The target is a DnaJ domain-containing protein from Parasphingopyxis.

Target sequence: MPVAEARELLGVPDDADQETIRAAHRRLIAKVHPDAGGSVELARRVNAAREILLSEARNHVPERHD

Starting minibinder sequence: SNALDEILKRLRNGEGEIWDIMDDFFDYLKEVASSSSDEAFGKAISDASIEYQIVLYSKAESGDPNAKNDFEKAIKEMKAKIEKANQ

Structure prediction before any mutation:
């Protein structure tokens, strides 16, 4: 999954910090209906997106910006 | 002494928000699953983690009075599975 797709899935901005990513993940995983078909697959996609974005946030050294 | 013991202690003592403790719990399970050389064990941990995530986060979000007790049971179950595998 590309990073841009992961951001779109979680609904986070490009400069989201780890707390923002974790909060977006929690909100989405809480809405997964356990009895709905494909709920495990949806949860796996939401988890994969979180992993990608947390990994990027850890490895990316943000420069001072504007 | 173990990461799960610390997580359980935080939950029992009401230290912080329950969803932050859940984040740490599921992060630990992911690390256990991804670091295991036993592929079947790693898959079993990953599958159980997903099933607990779907149930526990929604209970925490809705303010379900059973959320804390159900989370404690999940921690103890996963601790037992991991300890058994480490014999």
């Amino acid at each position: 999954m590309p990073v841009a797709e992961a951001r779109e899935l979680l609904g986070v901005p490009d400069d989201a910090d780890q707390e923002t990513i974790r909060a977006a993940h929690r909100r989405l995983i809480a809405k997964v209906h356990p009895d709905a078909g494909g709920s495990v697959e949806l949860a796996r996609r939401v988890n994969a997106a979180r992993e990608i974005l947390l990994s990027e946030a850890r490895n990316h050294v943000p420069e001072r910006h504007d | 002494s173990n990461a799960l013991d610390e997580i359980l202690k935080r939950l029992r003592n009401g230290e912080g928000e329950i969803w932050d403790i859940m984040d740490d719990f599921f992060d630990y399970l992911k690390e256990v699953a991804s670091s295991s050389s036993d592929e079947a064990f790693g898959k079993a941990i990953s599958d159980a983690s997903i099933e607990y995530q779907i149930v526990l986060y929604s209970k925490a979000e809705s303010g379900d009075p059973n959320a804390k007790n159900d989370f404690e049971k999940a921690i103890k179950e996963m601790k037992a599975k991991i300890e058994k595998a480490n014999q």

All structures and effects described here come from computation, not experiment.

## Design 1

The binder receives W19A, E51R and S58G. Its Trp19 rests against target Arg26, Ser58 meets target Ala30, and Glu51 has no steady partner. The combination is computed to be strongly unfavorable. No reliable binding mode emerges, so contacts cannot show which edit is responsible.

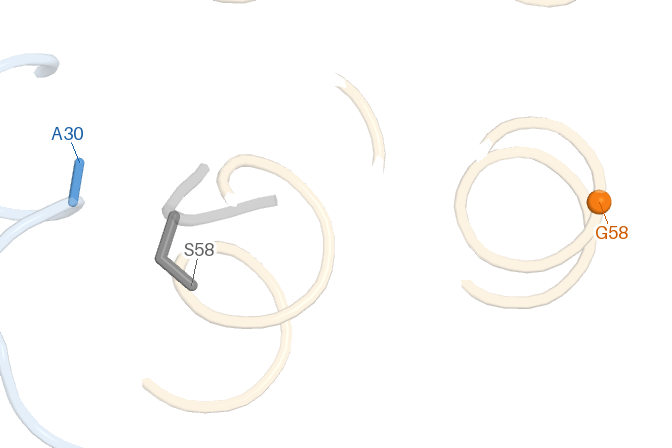
S58G is overlaid on the earlier pose near target Ala30, with the old side chain gray, the new orange and the target blue. These views use one predicted model apiece and draw its polar contacts as dashes; some don't hold up in repeat predictions, and the text doesn't count them.

## Design 2

Q53H, Y57F and E61L alter the binder's third helix. Gln53 hydrogen-bonds to target Asn47, Tyr57 lies against target His25, Arg26, Ile29 and Ala30, and Glu61 also touches Ala30. These edits are predicted to be very harmful. The binder cannot be placed confidently, perhaps because polar groups that orient the helix have changed.

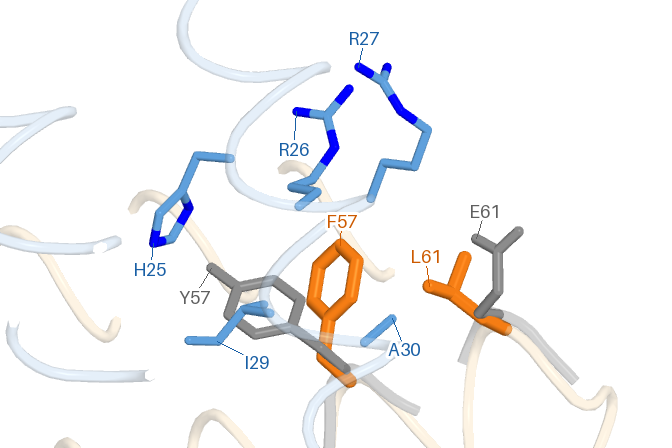
Y57F and E61L are overlaid on the earlier pose beside target His25, Arg26, Arg27, Ile29 and Ala30.

## Design 3

Q53V and S58F replace the binder's partners for target Asn47 and Ala30. The pair is computed to be highly unfavorable, with no dependable pose. Valine's side chain cannot hydrogen-bond, and phenylalanine may crowd the target.

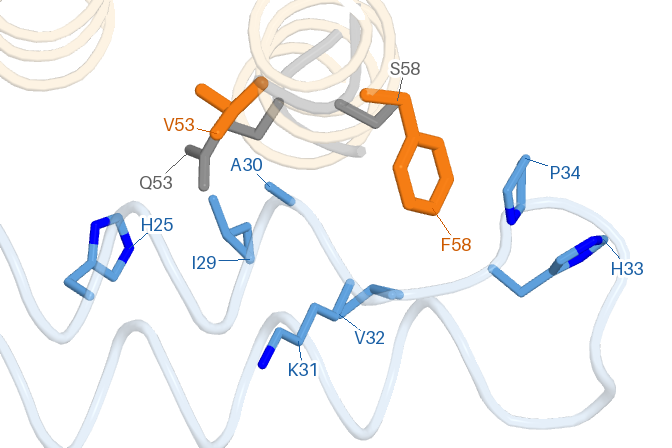
S58F and Q53V are overlaid on the earlier pose near target His25 and Ile29 through Pro34.

## Design 4

D27K, I54K and S58E come together. Binder Asp27 forms salt bridges with target Arg22 and Arg50, Ile54 nestles against target Val32, Pro34, Val40 and Ala43, and Ser58 meets Ala30. The prediction is severe harm, and the pose becomes uncertain. Lysines facing arginines and a nonpolar patch are plausible causes.

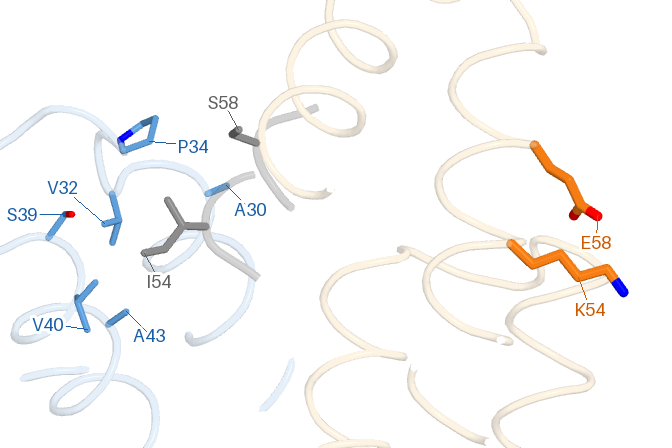
I54K and S58E are overlaid on the earlier pose near target Ala30, Val32, Pro34, Val40 and Ala43.

## Design 5

S58G removes the side chain beside target Ala30, and A60L enlarges one with no steady target contact. Together they are predicted to be helpful, and both pass into the new incumbent. Gly58 only grazes Ala30, and Leu60 gains no partner. Binder Asp27 loses its bridge to target Arg22, and Asp23 its close packing with target Arg26. Glycine may let the helix settle better, or leucine may support the fold, but the contacts do not explain the gain.

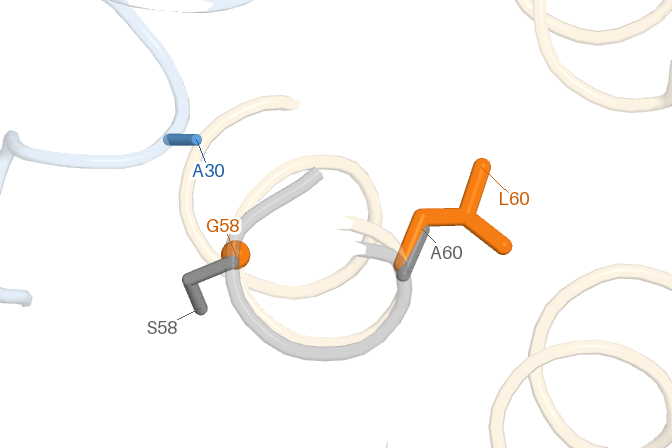
S58G and A60L are shown with target Ala30.

## Design 6

K30E and D47S change binder residues that form salt bridges with target Glu51 and Arg44, respectively. The result is computed to be unfavorable. Glu30 has no lasting contact and Ser47 merely brushes Arg44, although binder Asp27 regains target Arg22. Lost charge pairing probably outweighs that recovery.

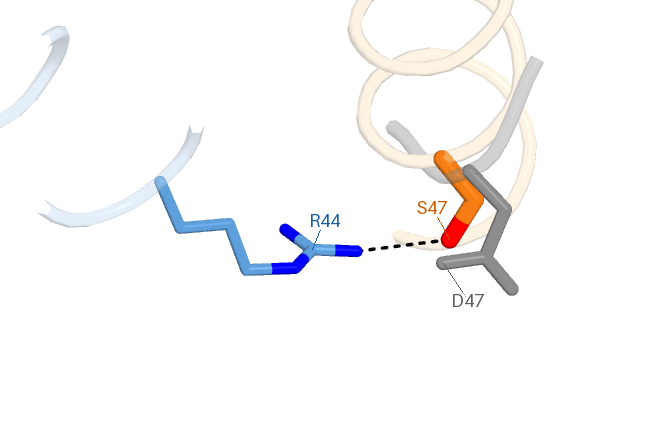
D47S is shown with target Arg44.

## Design 7

W19V, D27E and E61G alter the binder's partners for target Arg26, Arg50 and Ala30. They are predicted to be harmful. Val19 still meets Arg26, but Gly61 loses Ala30, and Glu27 trades its salt bridge for likely repulsion from target Glu51. Binder Ile50, Ile54 and Tyr57 also lose target Val40, Ala43 and His25, respectively, suggesting a looser fit.

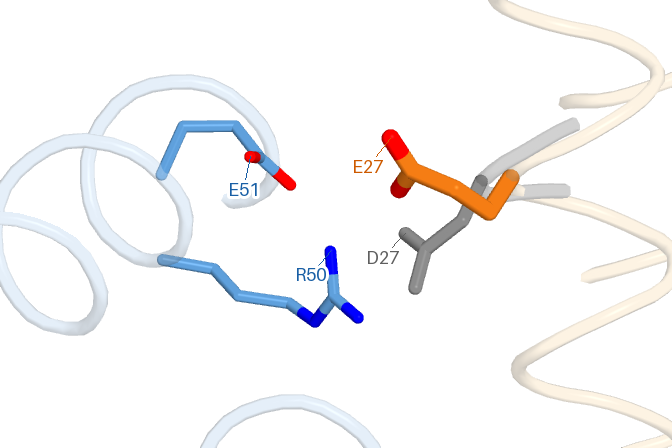
D27E is shown with target Arg50 and Glu51.

## Design 8

The edits are D23E, Y57F and E61D. Binder Asp23 pairs with target Arg26, Tyr57 covers the stretch from His25 to Ala30, and Glu61 touches Ala30. Computation finds the set unfavorable. Glu23 and Asp61 keep their partners, whereas Phe57 retains Ile29 and Ala30 but loses His25 and Arg26. Tyrosine's hydroxyl may help it reach this polar edge.

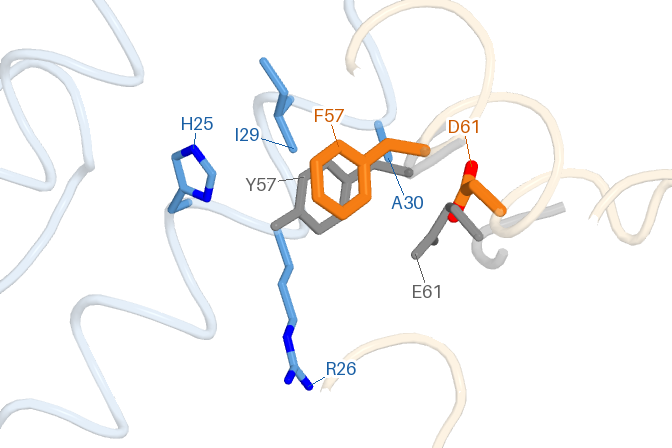
Y57F and E61D are shown with target His25, Arg26, Ile29 and Ala30.

## Design 9

D27E lengthens the acid paired with target Arg50, and Y57I replaces the ring lying along target His25 to Ala30. This design is also computed to be unfavorable. Glu27 again sits near target Glu51, while Ile57 keeps only Arg26 and Ile29. Binder Asp20 and Asp23 lose their bridges to Arg26, with Asp23 turning to target Arg22 and Arg50. Binder Ser46 gains a hydrogen bond to target Arg44, apparently too little to compensate.

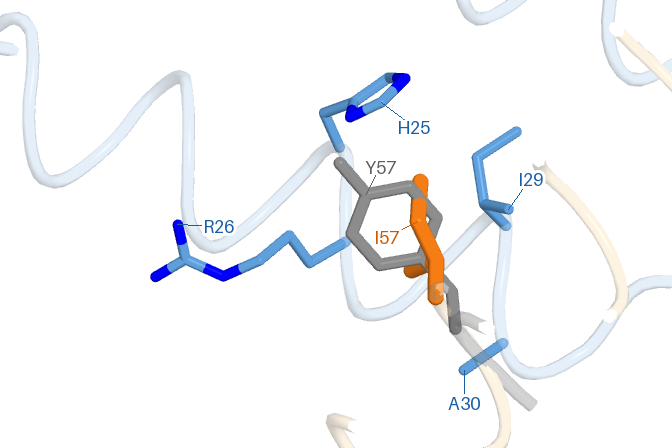
Y57I is shown with target His25, Arg26, Ile29 and Ala30.

## Design 10

D20E, K30R and Q53N are chemically conservative. Binder Asp20 pairs with target Arg26 near target Glu19, while Lys30 pairs with target Glu51 and Gln53 with target Asn47. The predicted harm is large, and no trustworthy pose remains. Asparagine may be too short to reach Asn47, though the other edits could contribute.

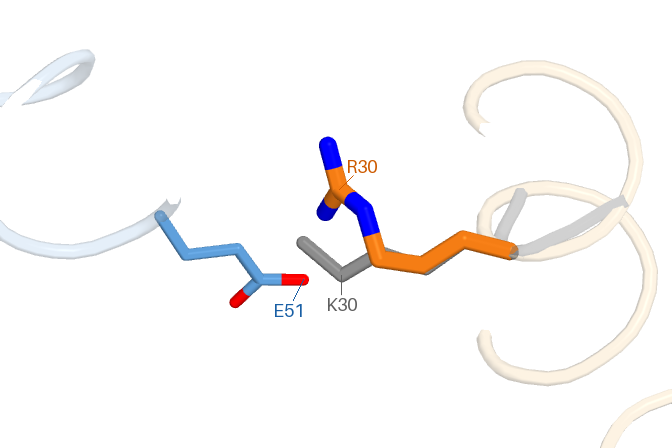
K30R is overlaid on the earlier pose beside target Glu51.

## Design 11

W19A, S34K and E51R are applied. Binder Trp19 lies against target Arg26, while binder Ser34 and Glu51 lack steady partners. The set is computed to be favorable and carries forward into the new incumbent. Ala19 still contacts Arg26, so a large ring seems unnecessary. Lys34 lightly touches target Glu51, possibly adding attraction, although binder Lys30 now lies near the like-charged target Arg50. Binder Arg51 gains no partner. W19A and E51R also appear in design 1, so their effect seems to depend on accompanying residues, here including Lys34 and Leu60.

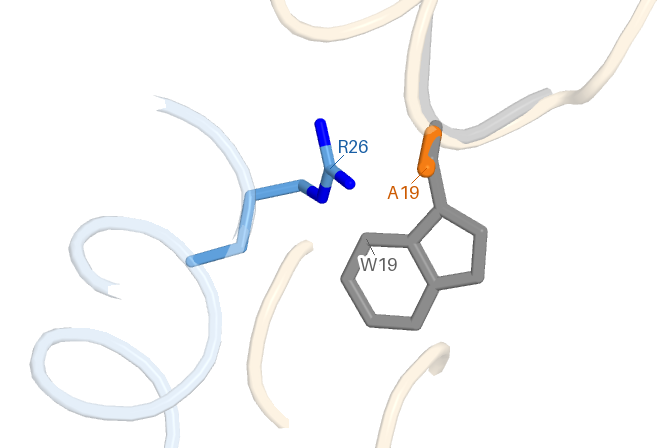
W19A is shown with target Arg26.

## Design 12

D27A and K30R change the binder residues bridging to target Arg50 and Glu51. They are predicted to be very harmful. Ala27 makes no steady contact, while Arg30 keeps the Glu51 bridge and stays near Arg50. Without the intervening acid, these arginines probably repel each other more.

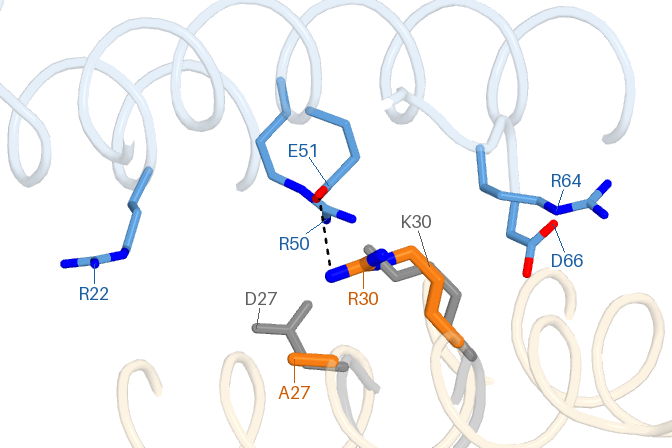
K30R and D27A are shown with target Arg22, Arg50, Glu51, Arg64 and Asp66.

## Design 13

Of the binder residues changed by S35A, D47E and N69S, only Asp47 has a steady partner, target Arg44. The edits are predicted to be harmless but bring no gain, so the incumbent stays. Glu47 just skims Arg44, and the others remain unengaged. This bridge may therefore be dispensable, making K30E the likelier problem in design 6.

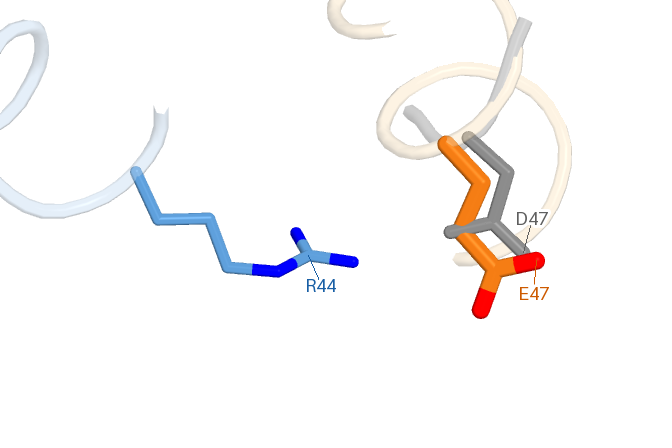
D47E is shown with target Arg44.

## Design 14

A67L, A74R and K81M fall in the binder's fourth helix, at positions without steady target contacts. They are computed to be strongly unfavorable. The new residues also lack partners, yet the binder adopts a different pose. Direct contacts do not explain this, but the edits may disturb its helical bundle.

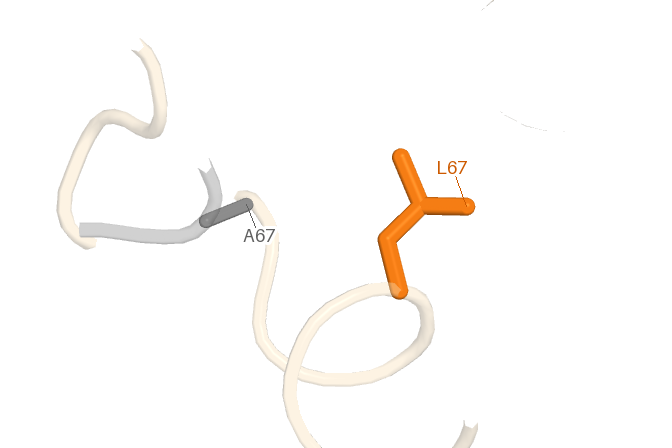
A67L is shown with the old binder overlaid on the new pose and no target residue close enough to draw.

## Design 15

I54Q, Y57F and E61L revisit the third helix. Binder Ile54 contacts target Val32, Pro34 and Ala43, Tyr57 contacts target His25, Arg26 and Ile29, and Glu61 meets Ala30. The edits are predicted to be harmful. Gln54 makes only glancing contacts, Phe57 loses His25, and Leu61 shifts to target Arg26 and Arg27. Binder Ile50 also loses target Val40. Polar glutamine probably fits the nonpolar patch poorly.

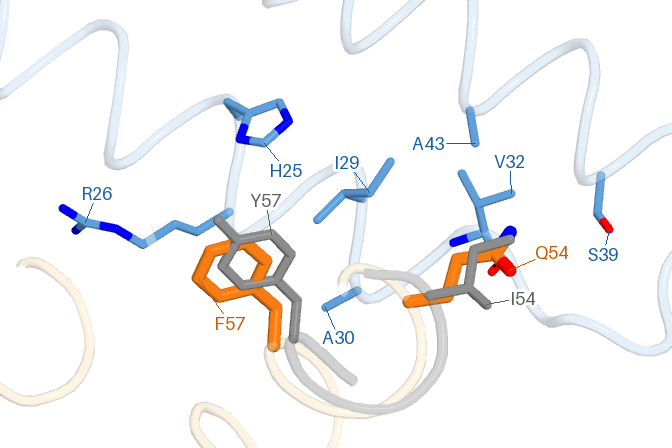
I54Q and Y57F are shown with target His25, Arg26, Ile29, Ala30, Val32, Ser39 and Ala43.

## Design 16

A19Q changes a binder residue beside target Arg26, and I50N one resting against target Val40 and Arg44. The computed effect is highly unfavorable. Gln19 keeps Arg26, while Asn50 keeps Val40, loses Arg44 and hydrogen-bonds to target Asn47. That bond may not repay the lost hydrophobic packing, though neither edit is isolated.

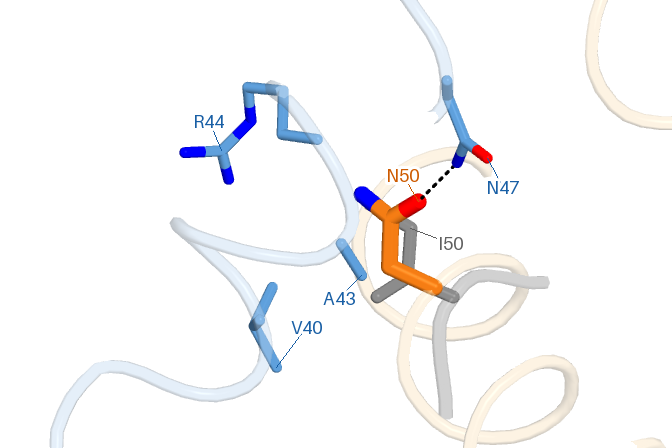
I50N is shown with target Val40, Ala43, Arg44 and Asn47.

## Final design and target preferences

Design 11 is the best overall, carrying W19A, S34K, E51R, S58G and A60L. It is computed to be far more favorable than the start, with a confidently predicted interface.

Final sequence: SNALDEILKRLRNGEGEIADIMDDFFDYLKEVAKSSSDEAFGKAISDASIRYQIVLYGKLESGDPNAKNDFEKAIKEMKAKIEKANQ

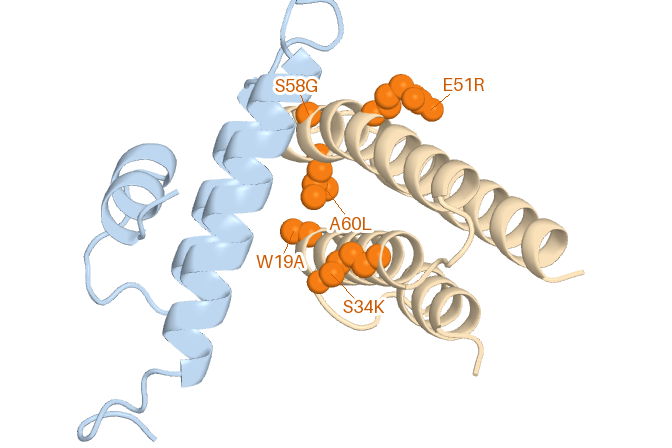
The final complex shows the target in pale blue, the binder in pale orange and side chains differing from the start as orange spheres.

Because edits came in groups, preferences at single positions remain inferences. On the binder's third helix, the predictions favor isoleucines at 50 and 54 against target Val40, Arg44, Val32, Pro34 and Ala43. They also favor Tyr57 along target His25, Arg26 and Ile29, Glu61 beside target Ala30, and Gln53 hydrogen-bonded to target Asn47. Every design replacing Gln53 lacks a reliable pose.

On the second helix, they favor aspartates at 20 and 23 for target Arg26, Asp27 for target Arg50, and Lys30 for target Glu51. Small residues suffice at binder positions 19 and 58 in the final context, and the acid at 47 appears less critical.

The predictions argue against polar residues at binder positions 50 and 54, bulk or charge at 58, replacing Tyr57, and lengthening, neutralizing or reversing the acid at 27. They also urge caution with bulky edits in the fourth helix, even away from the target.